Engineer: The target is a bacterial oxidoreductase C-terminal domain-containing protein.

Target sequence: AGLSTGHDRAVLRGDPATRSFSVVYLKQGRVIAIDCVNATKDYVQGRMIVTAGLQATPGQLADTRTPLKELLAS

Starting nanobody, numbered sequentially: QVQLVETGGGLVQAGGSLRLSCAASGRTSSIKDLAWFRQAPGTEREFVALIRRNGGARYADSVKGRFVISRDNDKNMAYLQMNSLKSEDTAIYYCGAAVRDPSSGRTVNVYEFYWGQGTQVTVSS

Backbone model:
Amino acid sequence: AGLSTGHDRAVLRGDPATRSFSVVYLKQGRVIAIDCVNATKDYVQGRMIVTAGLQATPGQLADTRTPLKELLAS
Amino acid sequence: QVQLVETGGGLVQAGGSLRLSCAASGRTSSIKDLAWFRQAPGTEREFVALIRRNGGARYADSVKGRFVISRDNDKNMAYLQMNSLKSEDTAIYYCGAAVRDPSSGRTVNVYEFYWGQGTQVTVSS
Repeated sequence: AGLSTGHDRAVLRGDPATRSFSVVYLKQGRVIAIDCVNATKDYVQGRMIVTAGLQATPGQLADTRTPLKELLAS
Repeated sequence: QVQLVETGGGLVQAGGSLRLSCAASGRTSSIKDLAWFRQAPGTEREFVALIRRNGGARYADSVKGRFVISRDNDKNMAYLQMNSLKSEDTAIYYCGAAVRDPSSGRTVNVYEFYWGQGTQVTVSS
């Protein structure tokens, strides 16, 4: 979802060794795109946070214990 | 920052072999894992193989026994030897790297993930 052009961070969410992960692209702290590999919940919720232009830290995005949509409630 | 460049793609007949190379540059000492993924038109990018710094390798079931991943830590290279190729292996193959973020520090381990530009592999029947 989204276009990653112009990003300044590419935050890994999940573990590539488990075959299921996402890459969240930031520009100045704003989520501008997400790539998902075999990560259905992140795929669905990632579209929401990209559309919203969510402002988040790399640490918040890397923590897989927090579903992506829950970051919108902050 | 890590840049990845894939080479070795091309056209090959079914049953044939290709060897893909991925050259990493930049902050290569921070690379934890090197991996190969592939994406065919109209599909999502899928895992092919991953190799850890210590040489431990993992493979997708669809390629196990046919593909071999290796890495040369001194040259910052990853290789994918693809044998017994099938038409189903036709895809753009991407190198990927999981890289430790040096600013992540003490409270949360943060990694970044970088993709190469991709190299086309076409297997004709």

Analyst: All structures and binding outcomes here are computed predictions, not measurements.

Engineer: The first trial changes the binder's CDR3: asparagine 109 to glutamine and glutamate 112 to phenylalanine. Asn109 has no lasting contact, while Glu112 forms a salt bridge with target Arg9 and rests against Ala10. Is this variant worth pursuing?

Analyst: Not for binding; the prediction is about unchanged, so the start remains the running best. Gln109 grazes target Ala62, and Phe112 lies against Arg9, Ala10 and Val11. Binder Asp101 also loses its bridge to Arg9, while binder Lys32 gains one to Asp15. The gains may offset the losses.

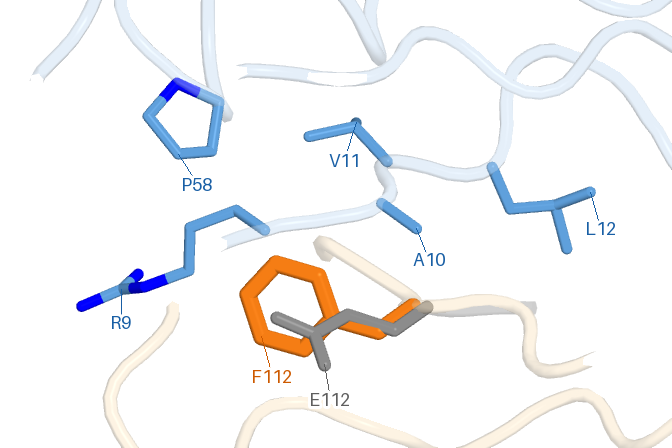
Glutamate 112 to phenylalanine near Arg9, Ala10 and Val11, with the old side chain gray, the new one orange and target residues blue. Each close-up shows one of several predicted models, with close polar atoms joined by dashes; the text follows the consensus of the predictions, so the two can differ.

Engineer: In CDR2, binder Tyr59 makes a backbone hydrogen bond to target Arg19. Does tyrosine 59 to alanine do anything to binding?

Analyst: Not really, it's predicted to be neutral and isn't kept. Ala59 makes no lasting contact, suggesting that the ring and that bond contribute little.

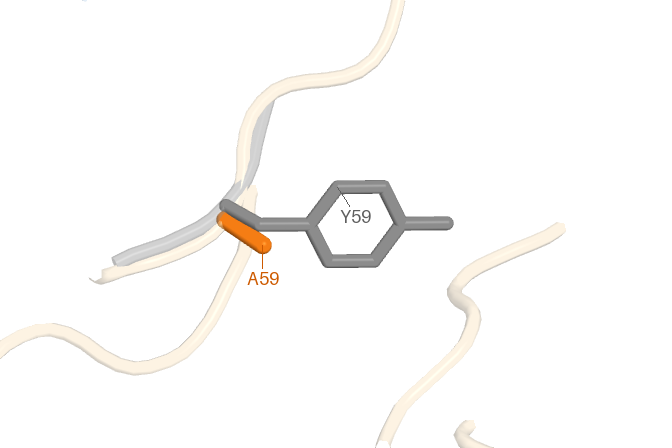
Tyrosine 59 to alanine, with no target residue close enough to draw.

Engineer: Does glutamate 112 to aspartate, shortening the binder's link to target Arg9, bind more tightly or more loosely than the running best?

Analyst: Neither; it's expected to bind about as well, so Glu112 stays. Aspartate retains the salt bridge and the Ala10 contact, so either length seems to serve.

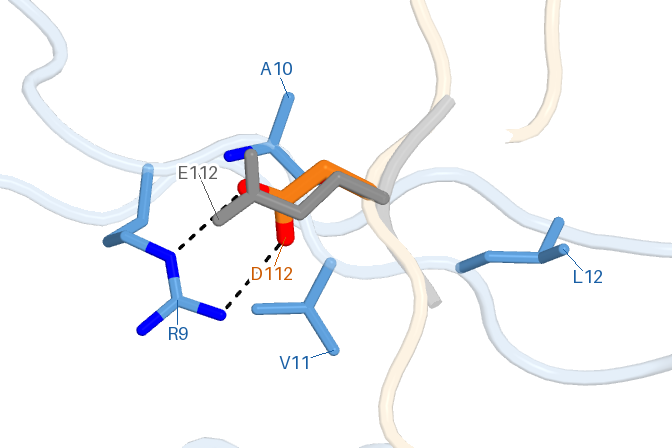
Glutamate 112 to aspartate beside target Arg9 and Ala10.

Engineer: In CDR3, binder Asp101 pairs with target Arg9, and Ser103 brushes it. Is aspartate 101 to glutamate with serine 103 to aspartate worth pursuing?

Analyst: Not for binding; the prediction hardly moves, and neither is kept. Glu101 preserves the bridge, but Asp103 finds no partner, so the extra charge apparently goes unused.

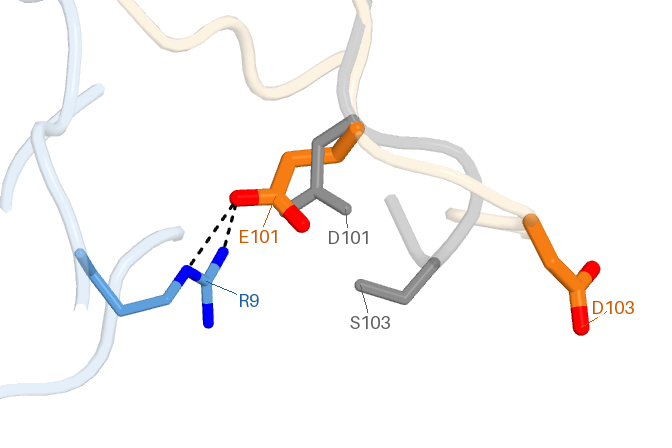
Aspartate 101 to glutamate and serine 103 to aspartate, with target Arg9.

Engineer: Between them, binder Pro102 has no regular contact with the target. Does proline 102 to aspartate do anything?

Analyst: Not really, it's computed to be neutral. Aspartate doesn't engage the target either, and the starting design stands.

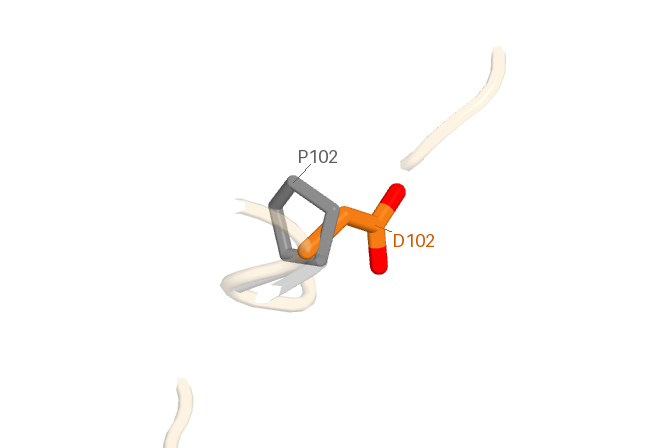
Proline 102 to aspartate, with no target residue near enough to show.

Engineer: This trial combines arginine 58 to phenylalanine in CDR2 with alanine 98 to valine in CDR3. Binder Arg58 lies against target Ala17 and hydrogen-bonds to its backbone, while Ala98 just reaches Leu12. Tighter or looser?

Analyst: Tighter, by prediction, and this becomes the running best. Val98 nestles against target Leu12 and Pro16, Phe58 has no settled contact, and binder Tyr114 now meets Ala10. Fuller hydrophobic packing may help, but neither mutation can be credited separately.

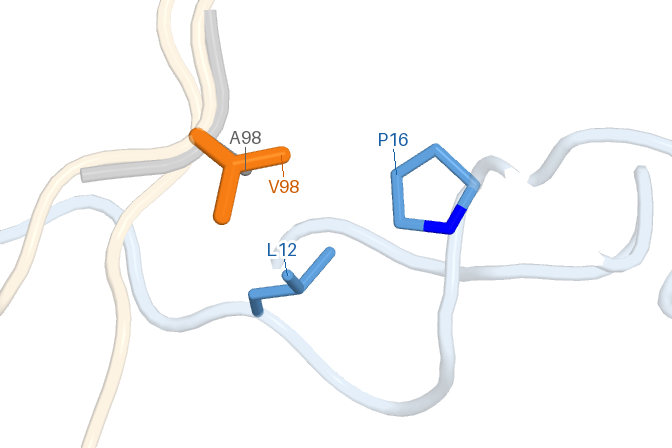
Alanine 98 to valine beside target Leu12 and Pro16.

Engineer: In CDR3, binder Tyr111 lies against target Leu12, and their backbones hydrogen-bond. Glu112 still pairs with Arg9. Is tyrosine 111 to serine with glutamate 112 to arginine worth pursuing?

Analyst: No, it's predicted to bind far worse and is dropped. The complex can't be modelled reliably, so the new contacts are unknown. Losing the ring or placing a positive charge beside Arg9 could each be responsible.

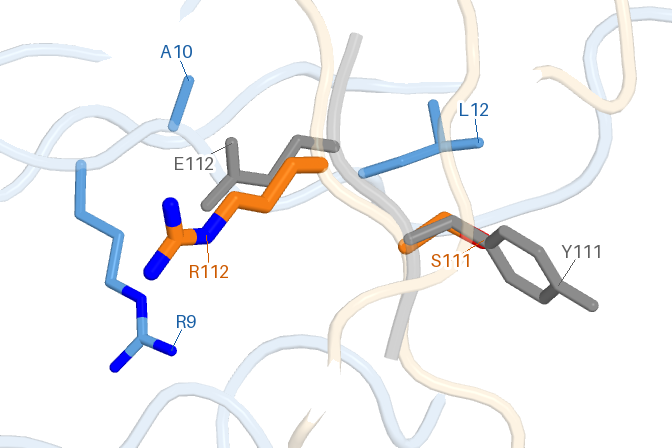
Tyrosine 111 to serine and glutamate 112 to arginine, with target Arg9, Ala10 and Leu12.

Engineer: Does glutamate 112 to isoleucine alone, replacing the binder's acid beside target Arg9 and Ala10, do anything?

Analyst: Yes, it weakens predicted binding, so Glu112 stays. Ile112 touches Ala10 and Val11, but the salt bridge goes, as does binder Tyr114's contact with Ala10. Gains elsewhere, including a bridge from binder Asp61 to Arg19, apparently don't compensate in this setting.

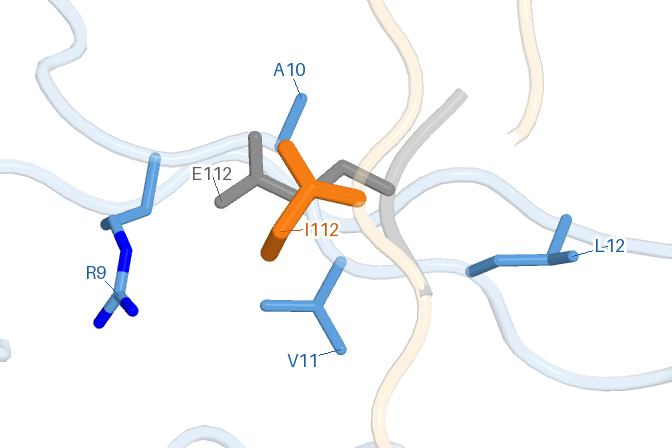
Glutamate 112 to isoleucine near target Arg9, Ala10 and Val11.

Engineer: Next door, binder Phe113 makes a backbone hydrogen bond with target Ala10 and presses against Leu12, Pro16, Phe21 and Val23. Is phenylalanine 113 to valine tighter or looser?

Analyst: Neither; it's expected to bind about as well and isn't adopted. Val113 keeps the backbone bond and the Val23 contact. The binder shifts, moving its framework Phe47 from target Arg19 onto Phe21 and Val37, which may make up for the missing ring.

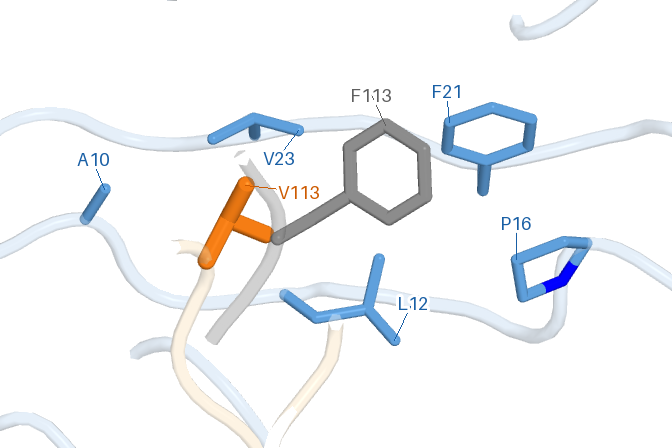
Phenylalanine 113 to valine among target Ala10, Leu12, Pro16, Phe21 and Val23.

Engineer: Is glutamate 112 to isoleucine together with phenylalanine 113 to valine worth pursuing? That replaces both the acid at target Arg9 and the ring on the hydrophobic patch.

Analyst: Yes, it's predicted to bind better and becomes the running best. The binder shifts again, with Phe47 on target Phe21 and Val37. Val113 holds Ala10 and Val23, Ile112 lies against Arg9 and Val11, and binder Glu44 hydrogen-bonds to the backbone of Ala1. Neither mutation helps alone, so isoleucine probably suits the placement that the smaller valine allows.

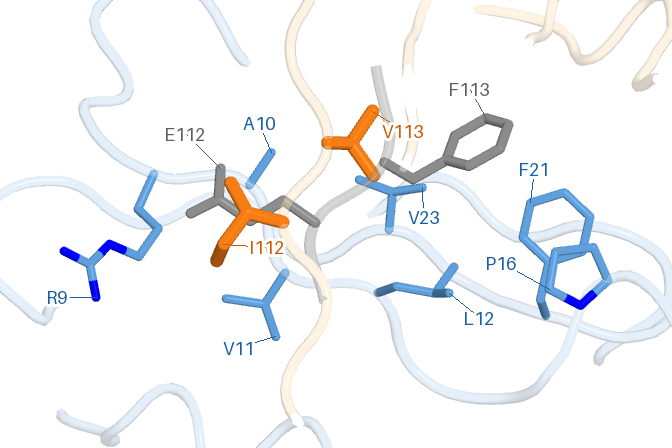
Glutamate 112 to isoleucine and phenylalanine 113 to valine, with target Arg9, Ala10, Val11 and Val23.

Engineer: Binder Phe58 now rests against target Arg19 and Phe21, while Asp101 only skims Arg9. Does phenylalanine 58 to arginine with aspartate 101 to alanine do anything?

Analyst: Yes, it weakens modelled binding, and both are dropped. Arg58 touches target Ala17 and hydrogen-bonds to the backbone of Thr18, but sits near the similarly charged Arg19. Ala101 makes no contact, and binder Glu44 loses its bond. Repulsion and lost aromatic packing are plausible causes, though the mutations aren't separated.

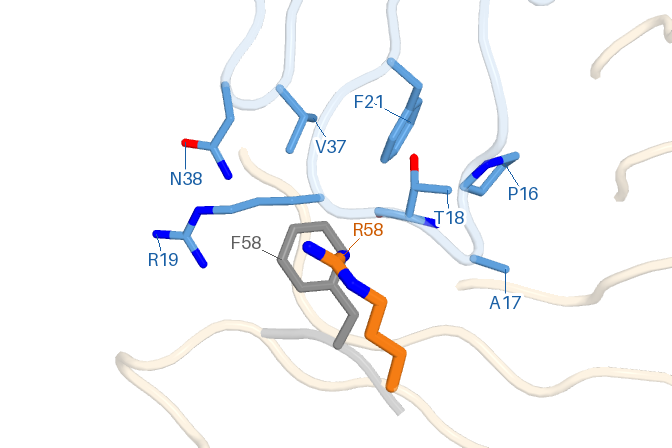
Phenylalanine 58 to arginine near target Ala17, Thr18, Arg19 and Phe21.

Engineer: In CDR2, binder Leu50 sits against target Pro16 and Phe21. Is leucine 50 to serine tighter or looser?

Analyst: Looser, in the prediction, so leucine stays. Ser50 only grazes Pro16 and is probably too small and polar to cover this patch. Binder Lys32 and Arg52 gain bridges to target Asp15, but binder Asp33 brings a like charge near it and Glu44 loses its bond.

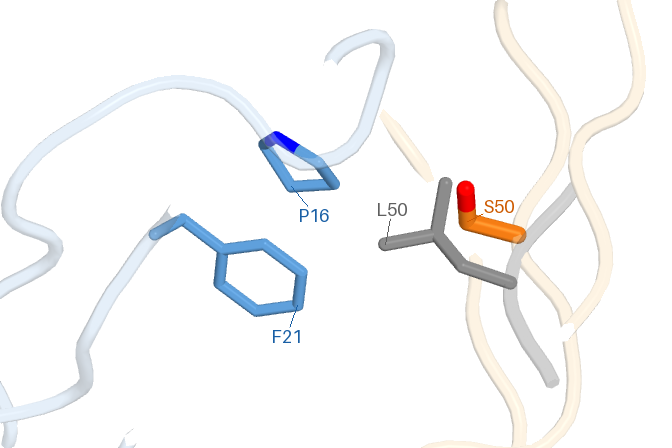
Leucine 50 to serine beside target Pro16 and Phe21.

Engineer: In CDR3, binder Val108 touches target Ala62 and Asp63. Is valine 108 to isoleucine worth pursuing?

Analyst: Yes, it's computed to bind better and is carried forward. Ile108 meets the same residues, so its extra carbon may simply fill the space more snugly.

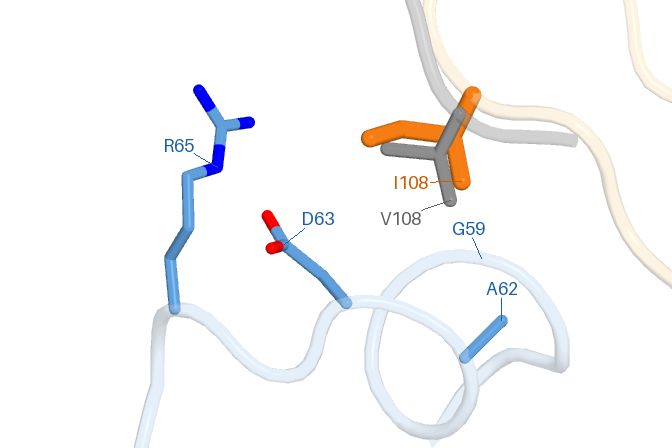
Valine 108 to isoleucine near target Ala62 and Asp63.

Engineer: Binder Ser104, in the same loop, makes no lasting contact. Does serine 104 to glycine do anything?

Analyst: Yes, it greatly weakens predicted binding and is discarded. Gly104 doesn't engage the target either, so direct contacts can't explain this. Binder Leu50 and Phe58 both lose target Phe21; perhaps a more flexible CDR3 unsettles the whole fit.

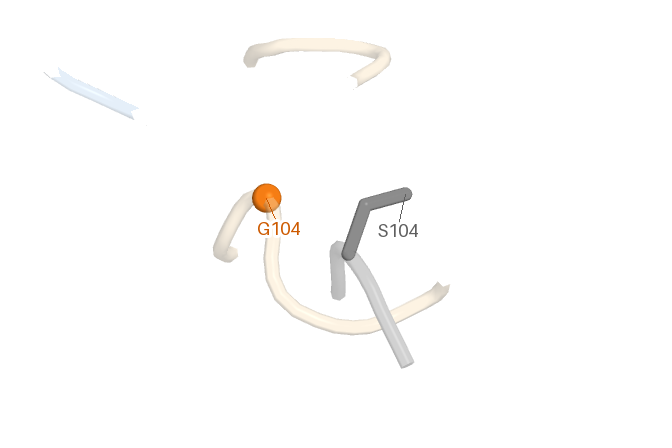
Serine 104 to glycine, with no target residue within drawing range.

Engineer: Is leucine 50 to glycine, removing the binder side chain over target Pro16 and Phe21, tighter or looser?

Analyst: Far looser, by prediction, so Leu50 remains. Glycine loses those contacts, and binder Phe58 slips from Arg19 and Phe21 to Ala17. Together with the serine result, this suggests that the position needs hydrophobic bulk.

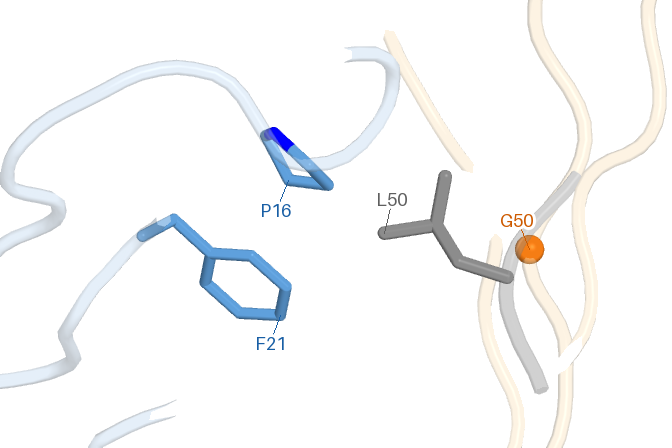
Leucine 50 to glycine beside target Pro16 and Phe21.

Engineer: Binder Thr107 in CDR3 has no regular partner on the target. Is threonine 107 to tyrosine worth pursuing?

Analyst: No, it's expected to bind worse and isn't kept. Tyr107 finds no partner either, and binder Leu50 loses target Phe21. The contacts leave the cause unclear.

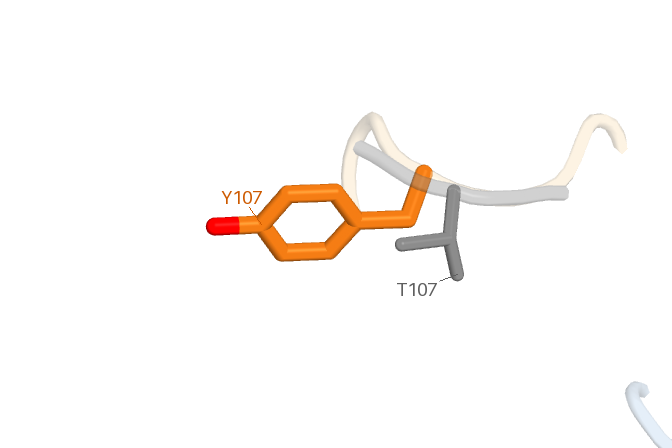
Threonine 107 to tyrosine, with no target residue close enough to draw.

Engineer: In CDR2, binder Arg52 leans against target Ala17. Does arginine 52 to glycine do anything?

Analyst: Yes, it strengthens predicted binding and becomes the running best. Gly52 makes no lasting contact, so no new interaction at that position explains the gain. Removing a long side chain may let its neighbors settle.

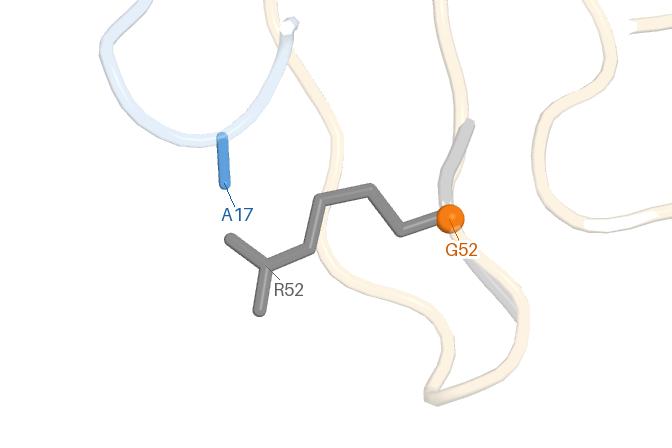
Arginine 52 to glycine near target Ala17.

Engineer: Which design is best overall?

Analyst: That one, which is predicted to bind far better than the start, with a confidently modelled interface. It carries Gly52, Phe58, Val98, Ile108, Ile112 and Val113.

Final sequence: QVQLVETGGGLVQAGGSLRLSCAASGRTSSIKDLAWFRQAPGTEREFVALIGRNGGAFYADSVKGRFVISRDNDKNMAYLQMNSLKSEDTAIYYCGAVVRDPSSGRTINVYIVYWGQGTQVTVSS

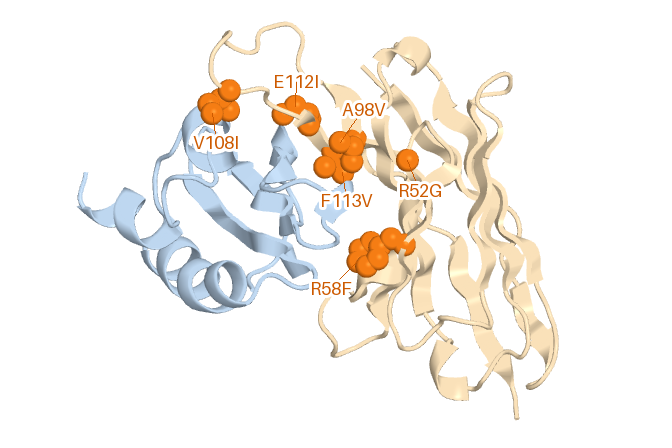
The whole final complex, with the target pale blue, the binder pale orange and side chains that differ from the start as orange spheres.

Engineer: What does this target want from a binder?

Analyst: The predictions favor hydrophobic cover for the target's Pro16, Phe21 and Val37, shared among binder Phe37, Phe47, Leu50 and Phe58. They also favor CDR3 pairing with a target strand, through backbone hydrogen bonds from binder Tyr111 to Leu12 and Val113 to Ala10. Branched hydrophobic side chains suit binder positions 108, 112 and 113, though Ile112 helps only alongside Val113, and position 52 does better with glycine than arginine. Around this core, binder Val110 touches target Pro58, Lys32 pairs with Asp15, and Trp115 hydrogen-bonds to Tyr25.

In the binder, the predictions argue against shrinking Leu50, putting glycine at 104 or tyrosine at 107, and, less certainly, placing arginine near target Arg9 or Arg19. Extra acids at 102 or 103 bring no predicted gain.